A site made mostly of β-strands poses two chemical problems at once. Its exposed backbone groups need precisely aligned hydrogen-bond partners, while its side chains, here leucine and isoleucine among lysines and acids, need both nonpolar cover and complementary charge. Our target, a bacterial DUF2442 domain-containing protein, presents such a site to a nanobody.

Target sequence: MFYPRIKDVKPLKDYTLIVAFDNGQIKKYDMRPLIAMPPFDILKDPLLFSMARVEAGGYGISWSDELDLSEYELWEHGELIANADAPPEG

Starting nanobody: QVQLQESGGGLVQPGGSLRLSCAASGFKDNFWDESWVRQAPGEGREWVSDIDDDGGNKYYADSVKGRFTIARDNVKNTLYLLMDSLKSDDTAVYYCARYLTFENTGILVVYWGQGTQVTVSS

The predicted pose of the binder on its target:
């Protein structure tokens, strides 16, 4: 397995996902093409989109039992924006 | 290549004022939260002030509230810290940082500046 696991996700108001991977890389993923069409079109509701969470084990993110994206999709089609270390205690 | 560069530090008497600047270059995205963090000699880093990516909310540590003001100039892509009523306890190296806040990980500082020295002494 060459795909890093997802450590965290941050949904933004413009339907961008910021995804932190356990190898320290951070990628952004544009959901706008997907939310234009079923089945993801219900995520146009910003409250639903904001409820994205990392699945157990880091193999994907989900909004519901039926709406998810895999770590493969986010890793392969996300745009690298940073490589980061863990933050200091603030 | 992205870069954060602080300037405006120096030596000042107690009760004096300084304005720190942090110029950001090479960044293409606008979703960063920004902060000032300081480190006194022999101490850990201390959070000073934050500003949200849209500039709508500003936050201050209790130790500087009422004396320091954070501001952002989107045209110049520059973050400021206006420091008034400086005390000897404010002596430190001041860093700007760009960070993200995640639900599970918390604050993840992604970029640090090189720091600028502020010395408050009689």
């Amino acid at each position: 397995m060459f795909y890093p696991r997802i450590k965290d996700v941050k949904p933004l108001k413009d339907y961008t996902l910021i995804v932190a991977f356990d190898n320290g890389q951070i990628k952004k993923y544009d959901m706008r093409p997907l939310i234009a069409m079923p089945p993801f079109d219900i995520l146009k509701d910003p409250l639903l989109f904001s409820m994205a969470r990392v699945e157990a084990g880091g193999y994907g993110i989900s909004w519901s039992d039926e709406l998810d994206l895999s770590e493969y999709e986010l890793w392969e089609h996300g745009e690298l924006i940073a490589n980061a270390d863990a933050p200091p205690e603030g | 290549q992205v870069q954060l560069q602080e300037s405006g530090g120096g030596l000042v008497q107690p009760g004096g004022s300084l304005r720190l600047s942090c110029a950001a270059s090479g960044f293409k995205d606008n979703f960063w939260d920004e902060s000032w963090v300081r480190q006194a000699p022999g101490e850990g880093r201390e959070w000073v002030s934050d500003i949200d990516d849209d500039g709508g909310n500003k936050y201050y540590a209790d130790s500087v509230k009422g004396r320091f003001t954070i501001a952002r100039d989107n045209v110049k892509n520059t973050l400021y810290l206006l420091m008034d009523s400086l005390k000897s306890d404010d002596t430190a190296v001041y860093y700007c940082a760009r960070y993200l806040t995640f639900e599970n990980t918390g604050i993840l500082v992604v970029y640090w500046g090189q720091g600028t020295q502020v010395t408050v002494s009689s």

Every structure here is a model, and every gain, loss or lack of change is a computational estimate rather than a measurement. Numbering runs sequentially along each chain, not by an antibody scheme. Each candidate is compared with the parent sequence, the best design so far, and only an improvement is carried forward.

There is reason to expect that N104P makes binding weaker. In the binder's CDR3, Asn104 rests against target Asp8 and hydrogen-bonds to it, partly through the backbone, whereas Pro104 only grazes it. Proline lacks an amide hydrogen and restricts the chain, which probably spoils the backbone pairing.

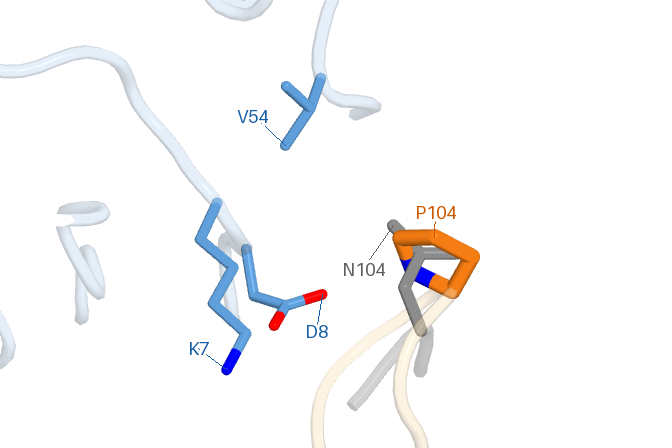
N104P beside target Lys7 and Asp8, with the old side chain gray, the new one orange and target residues blue. Here and below, any dashes link polar atoms that lie close in one sampled model; the text follows the consensus of the predictions, so the two can differ.

F31Y/E103S has little predicted effect on binding. Phe31, in CDR1, lies on target Leu12, Ile18 and Ile81; tyrosine gives up Ile81 but hydrogen-bonds to target Asp14 and Thr16. Binder position 103 stays peripheral. The pose shifts and binder Asp29 loses its salt bridge to target Lys28, so gains and losses may cancel.

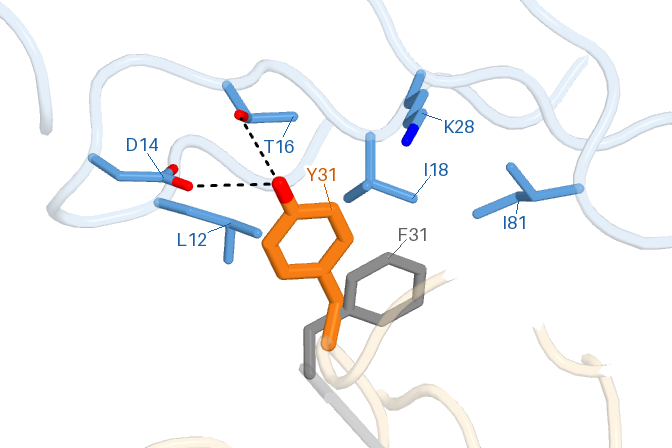
F31Y among target Leu12, Asp14, Thr16, Ile18 and Ile81.

Edited by I107Y, the binder is expected to bind about as strongly. Neither isoleucine nor tyrosine at this CDR3 position keeps hold of the target, so the added ring apparently has nothing to work against.

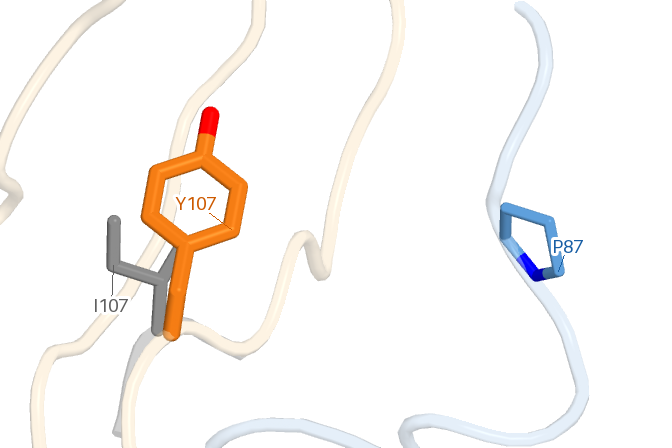
I107Y with target Pro87.

We can expect F102M/E103N to make binding neither stronger nor weaker. Phe102 of CDR3 spans target Asp8, Val9, Lys10, Ile18 and Ala20, and flexible, nonpolar methionine covers all but Ala20. In a shifted pose, binder Asn103 adds a hydrogen bond to the backbone of target Val9, so one edit may be compensating for the other.

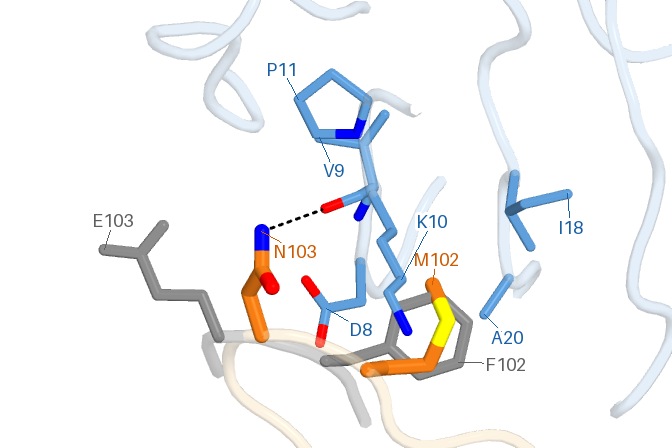
F102M/E103N near target Asp8, Val9, Lys10, Ile18 and Ala20.

D29S leaves modelled binding about the same. Neutral serine cannot keep the salt bridge from CDR1 to target Lys28, but the binder resettles, pairing its Asp33 and Asp54 with target Lys10 and Lys13, respectively. These new charge pairs plausibly make up the loss.

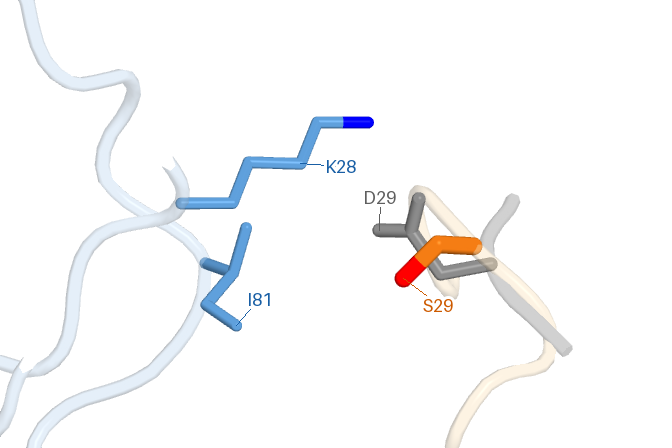
D29S with target Lys28 and Ile81.

With N104V, the nanobody is predicted to bind about as strongly. Valine gives up asparagine's side-chain hydrogen bonding yet retains the backbone bond and packing with target Asp8. Set beside the proline result, this suggests that the main chain matters more here than the side-chain amide.

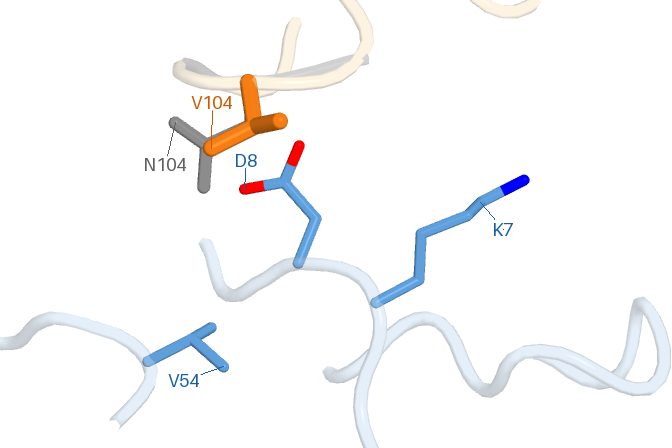
N104V beside target Lys7 and Asp8.

There is reason to expect that T101L makes binding stronger. Either residue makes the same backbone hydrogen bond from CDR3 to target Lys10, so local contacts do not explain the gain. It may come from the altered pose, in which binder Asp54 pairs with target Lys13, binder Phe102 reaches target Ile26, and binder Thr105 settles against target Asp8. Leu101 joins the parent sequence.

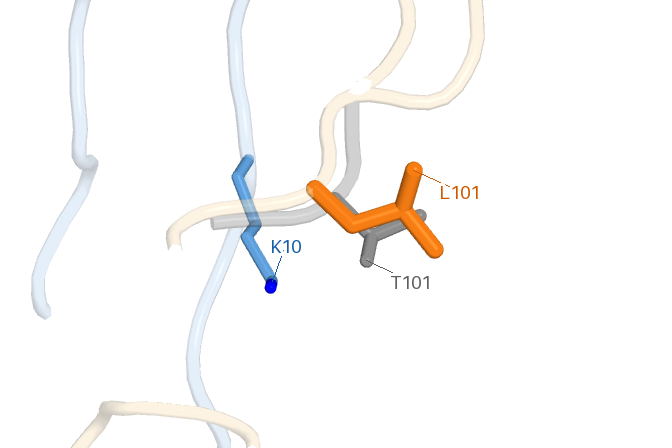
T101L beside target Lys10.

D33E has essentially no effect on computed binding. In the new parent sequence, Asp33 of CDR1 forms a salt bridge with target Lys10. Glutamate preserves it, presumably because the flexible lysine accommodates an extra methylene in its partner.

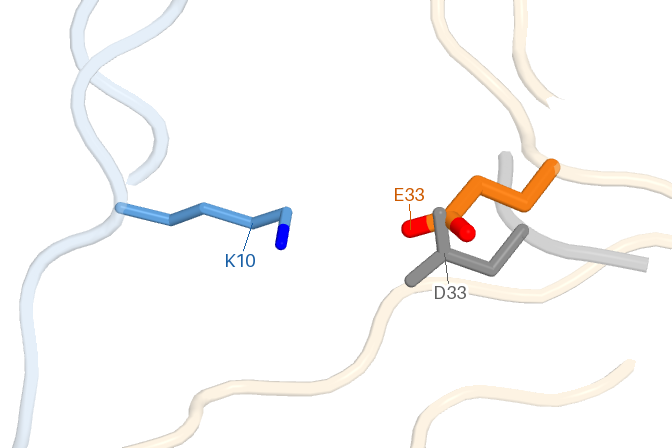
D33E with target Lys10.

If the binder carries D33S/Y111L, it is expected to bind less strongly. Ser33 drops the bridge to target Lys10, while Leu111 in CDR3 loses tyrosine's faint touch on target Ala82. Binder Lys28 also parts from target Glu79. Lost charge pairing is a reasonable explanation, though the two edits cannot be separated.

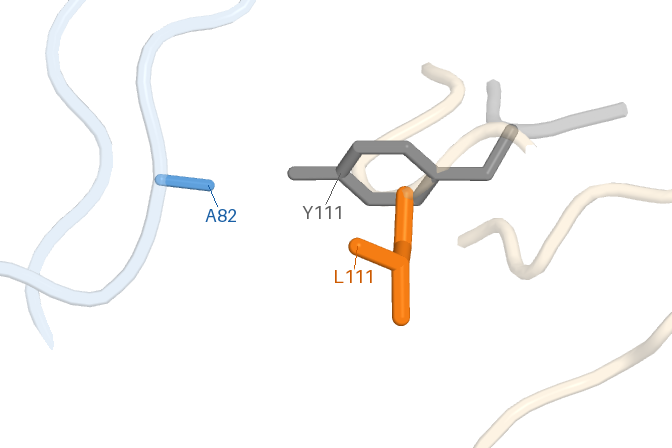
Y111L with target Ala82.

We can expect D29A/L108K to make binding weaker. Ala29 cannot pair with target Lys28, and Lys108 in CDR3 abandons leucine's light contacts with target Lys7, Ala20, Ile26 and Ala84. Losing the same bridge is tolerated in D29S, which casts suspicion on the new charge near a largely nonpolar patch, but that comparison involves a different parent sequence.

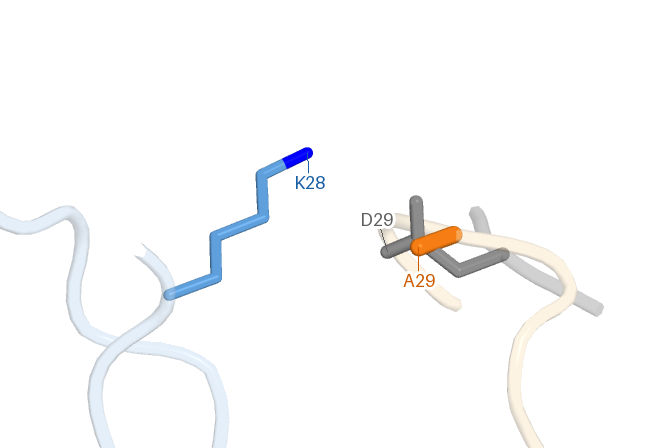
D29A with target Lys28.

F31Y/L101E weakens predicted binding. Glu101 keeps the backbone bond to target Lys10, but the pose moves: Tyr31 no longer holds phenylalanine's hydrophobic patch, and binder Phe102 leaves target Ile26. Since tyrosine does engage that patch in F31Y/E103S, the glutamate or the combination may be responsible.

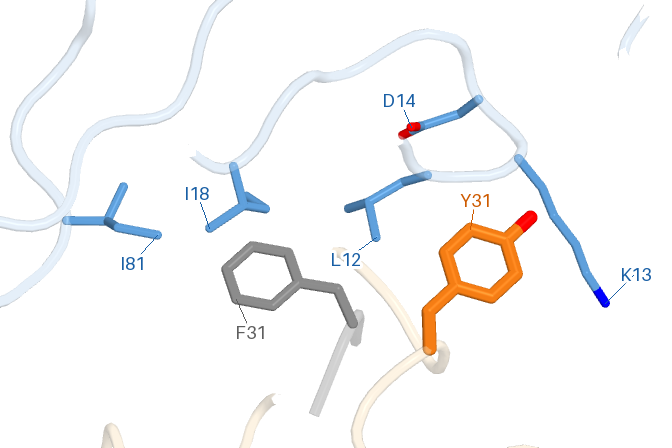
F31Y with target Leu12, Lys13, Asp14, Ile18 and Ile81.

Given V110L, the binder is predicted to hold on about as strongly. The longer CDR3 side chain reaches target Ala82 and Ala84, where valine has no lasting contact. Meanwhile binder Phe102 and Thr105 lose their packing on target Ile26 and Asp8, so contact seems merely redistributed.

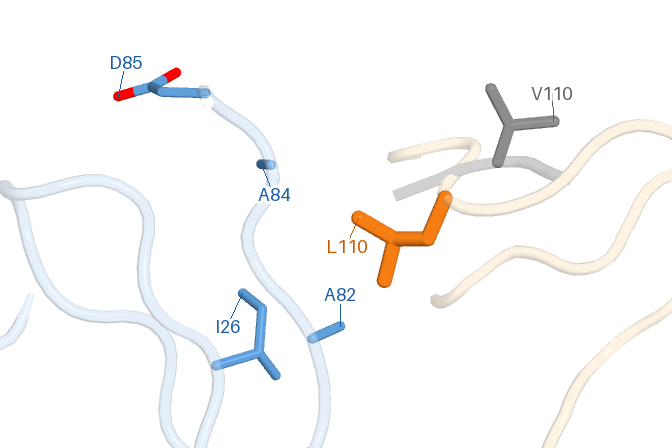
V110L near target Ile26, Ala82 and Ala84.

There is reason to expect that D54N makes binding neither stronger nor weaker. In CDR2, the salt bridge to target Lys13 becomes simple packing against that lysine. This charge pair may be worth little, as is common when water competes for both partners.

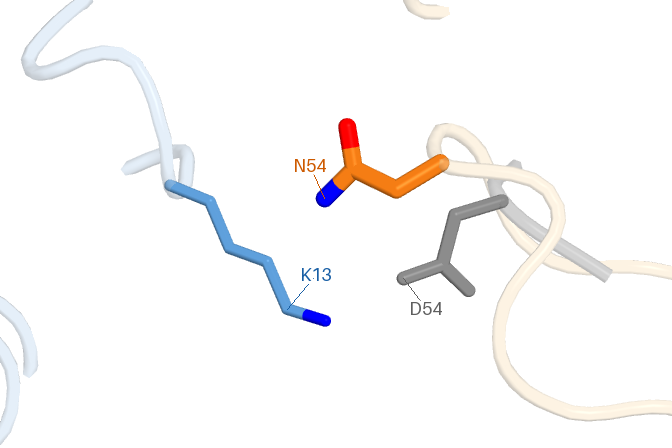
D54N beside target Lys13.

D53Y improves computed binding. Asp53, also in CDR2, has no stable partner on the target, whereas tyrosine lies against target Leu12 and hydrogen-bonds to the backbone of target Lys13. A nonpolar ring with a polar tip seems well suited to this mixed surface. Tyr53 is carried forward alongside Leu101.

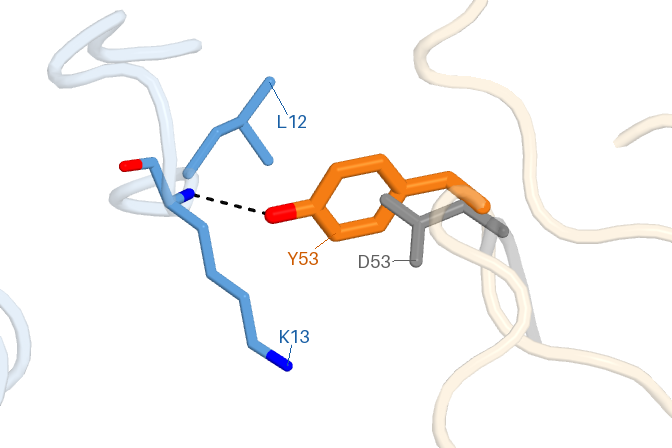
D53Y beside target Leu12 and Lys13.

Edited by E103P, the nanobody is expected to bind less strongly. Glutamate only brushes target Asp8, and proline gains packing against target Lys10. Other CDR3 contacts appear too, but binder Leu100 leaves target Ile26 and binder Lys28 loses target Glu79. Proline may reshape the loop at a cost that the new contacts cannot repay.

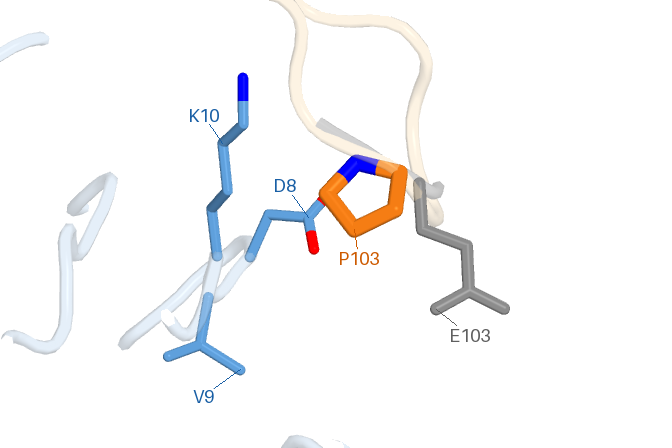
E103P along target Asp8, Val9 and Lys10.

We can expect F31V/T105S to make binding stronger. Val31 still covers target Leu12 and Ile18 while releasing Ile81, and Ser105 keeps the hydrogen bonds to target Asp8 while releasing Lys7. Binder Trp32 now rests on target Ala82. Smaller side chains may let the loops seat better, though neither edit can be credited alone. Both enter the parent sequence.

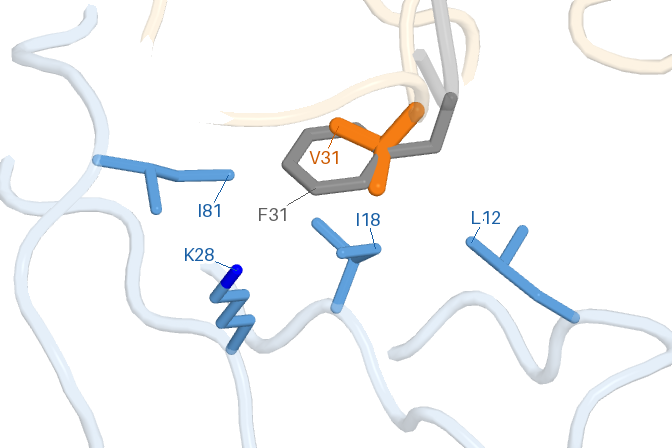
F31V among target Leu12, Ile18, Lys28 and Ile81.

L108I weakens modelled binding. Both isomers merely skim target Ala20, Ile26 and Ala84, but isoleucine loses a glancing contact with target Lys7, and binder Phe102 comes off target Ile26. Branching closer to the backbone may disturb how the rest of CDR3 sits.

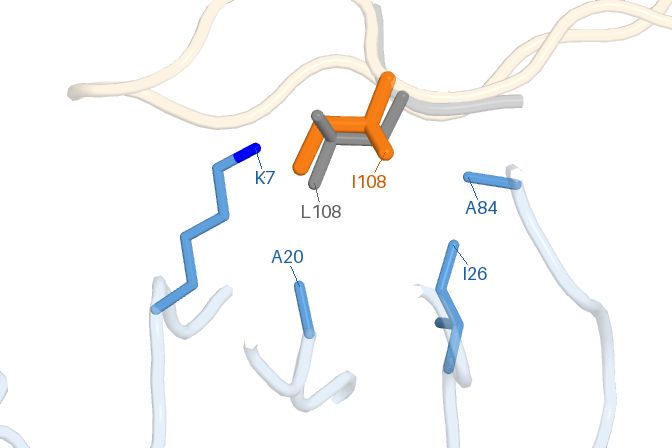
L108I near target Lys7, Ala20, Ile26 and Ala84.

With V110F, the binder is predicted to bind less strongly. Like valine, phenylalanine finds no persistent contact, and binder Leu100 loses its grip on target Ile26. Leucine is tolerated here in an earlier parent sequence, so the rigid, bulkier ring may be what the loop cannot accommodate.

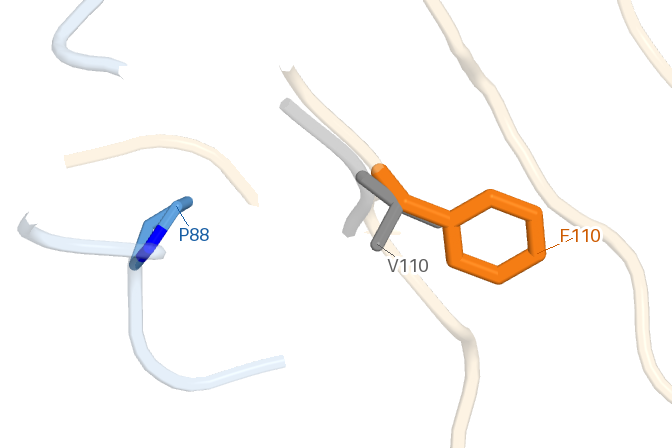
V110F with target Pro88.

There is reason to expect that W32S/S105R makes binding much weaker. In the parent sequence, Trp32 lies on target Ala82 and Ser105 hydrogen-bonds to target Asp8. The edited nanobody cannot be placed reliably on the target, so its contacts are unknown. Removing a large CDR1 ring, crowding the CDR3 pairing with arginine, or both could be to blame.

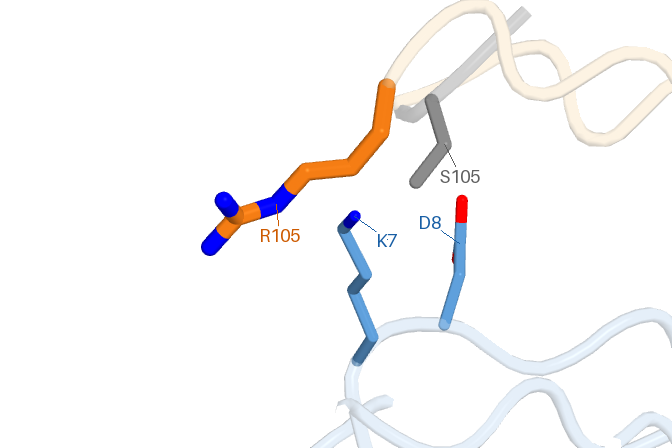
S105R with target Lys7 and Asp8.

The best design overall carries F31V/D53Y/T101L/T105S, and its predicted binding is far better than that of the starting nanobody, with a confidently modelled interface.

Final sequence: QVQLQESGGGLVQPGGSLRLSCAASGFKDNVWDESWVRQAPGEGREWVSDIDYDGGNKYYADSVKGRFTIARDNVKNTLYLLMDSLKSDDTAVYYCARYLLFENSGILVVYWGQGTQVTVSS

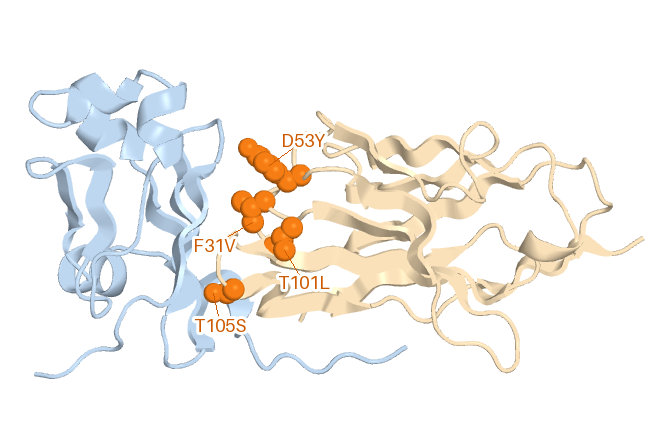
The whole final complex, with the target pale blue, the binder pale orange and the side chains that differ from the start as orange spheres.

For this target, the predictions favor a CDR3 that pairs through backbone hydrogen bonds, from binder position 101 to target Lys10 and from positions 104 and 105 to target Asp8. They prefer leucine to threonine at 101, accept asparagine or valine at 104, and support a small hydroxyl side chain at 105. Nonpolar cover comes from binder Leu100 and a large hydrophobic residue at 102, both of which reach target Ile26 in the best design.

In the binder's other loops, they favor tyrosine at 53 against target Leu12 and Lys13, and a compact hydrophobic residue at 31 over target Leu12 and Ile18, with binder Trp32 on target Ala82. Acids at binder positions 29, 33 and 54 meet the target's lysines, although the charge at 29 or 54 can be given up singly at little computed cost. The predictions argue against proline at binder position 103 or 104, isoleucine at 108 and phenylalanine at 110. From paired edits only, they also caution against adding charge at 101, 105 or 108, and against removing the ring at 32 or the acid at 33.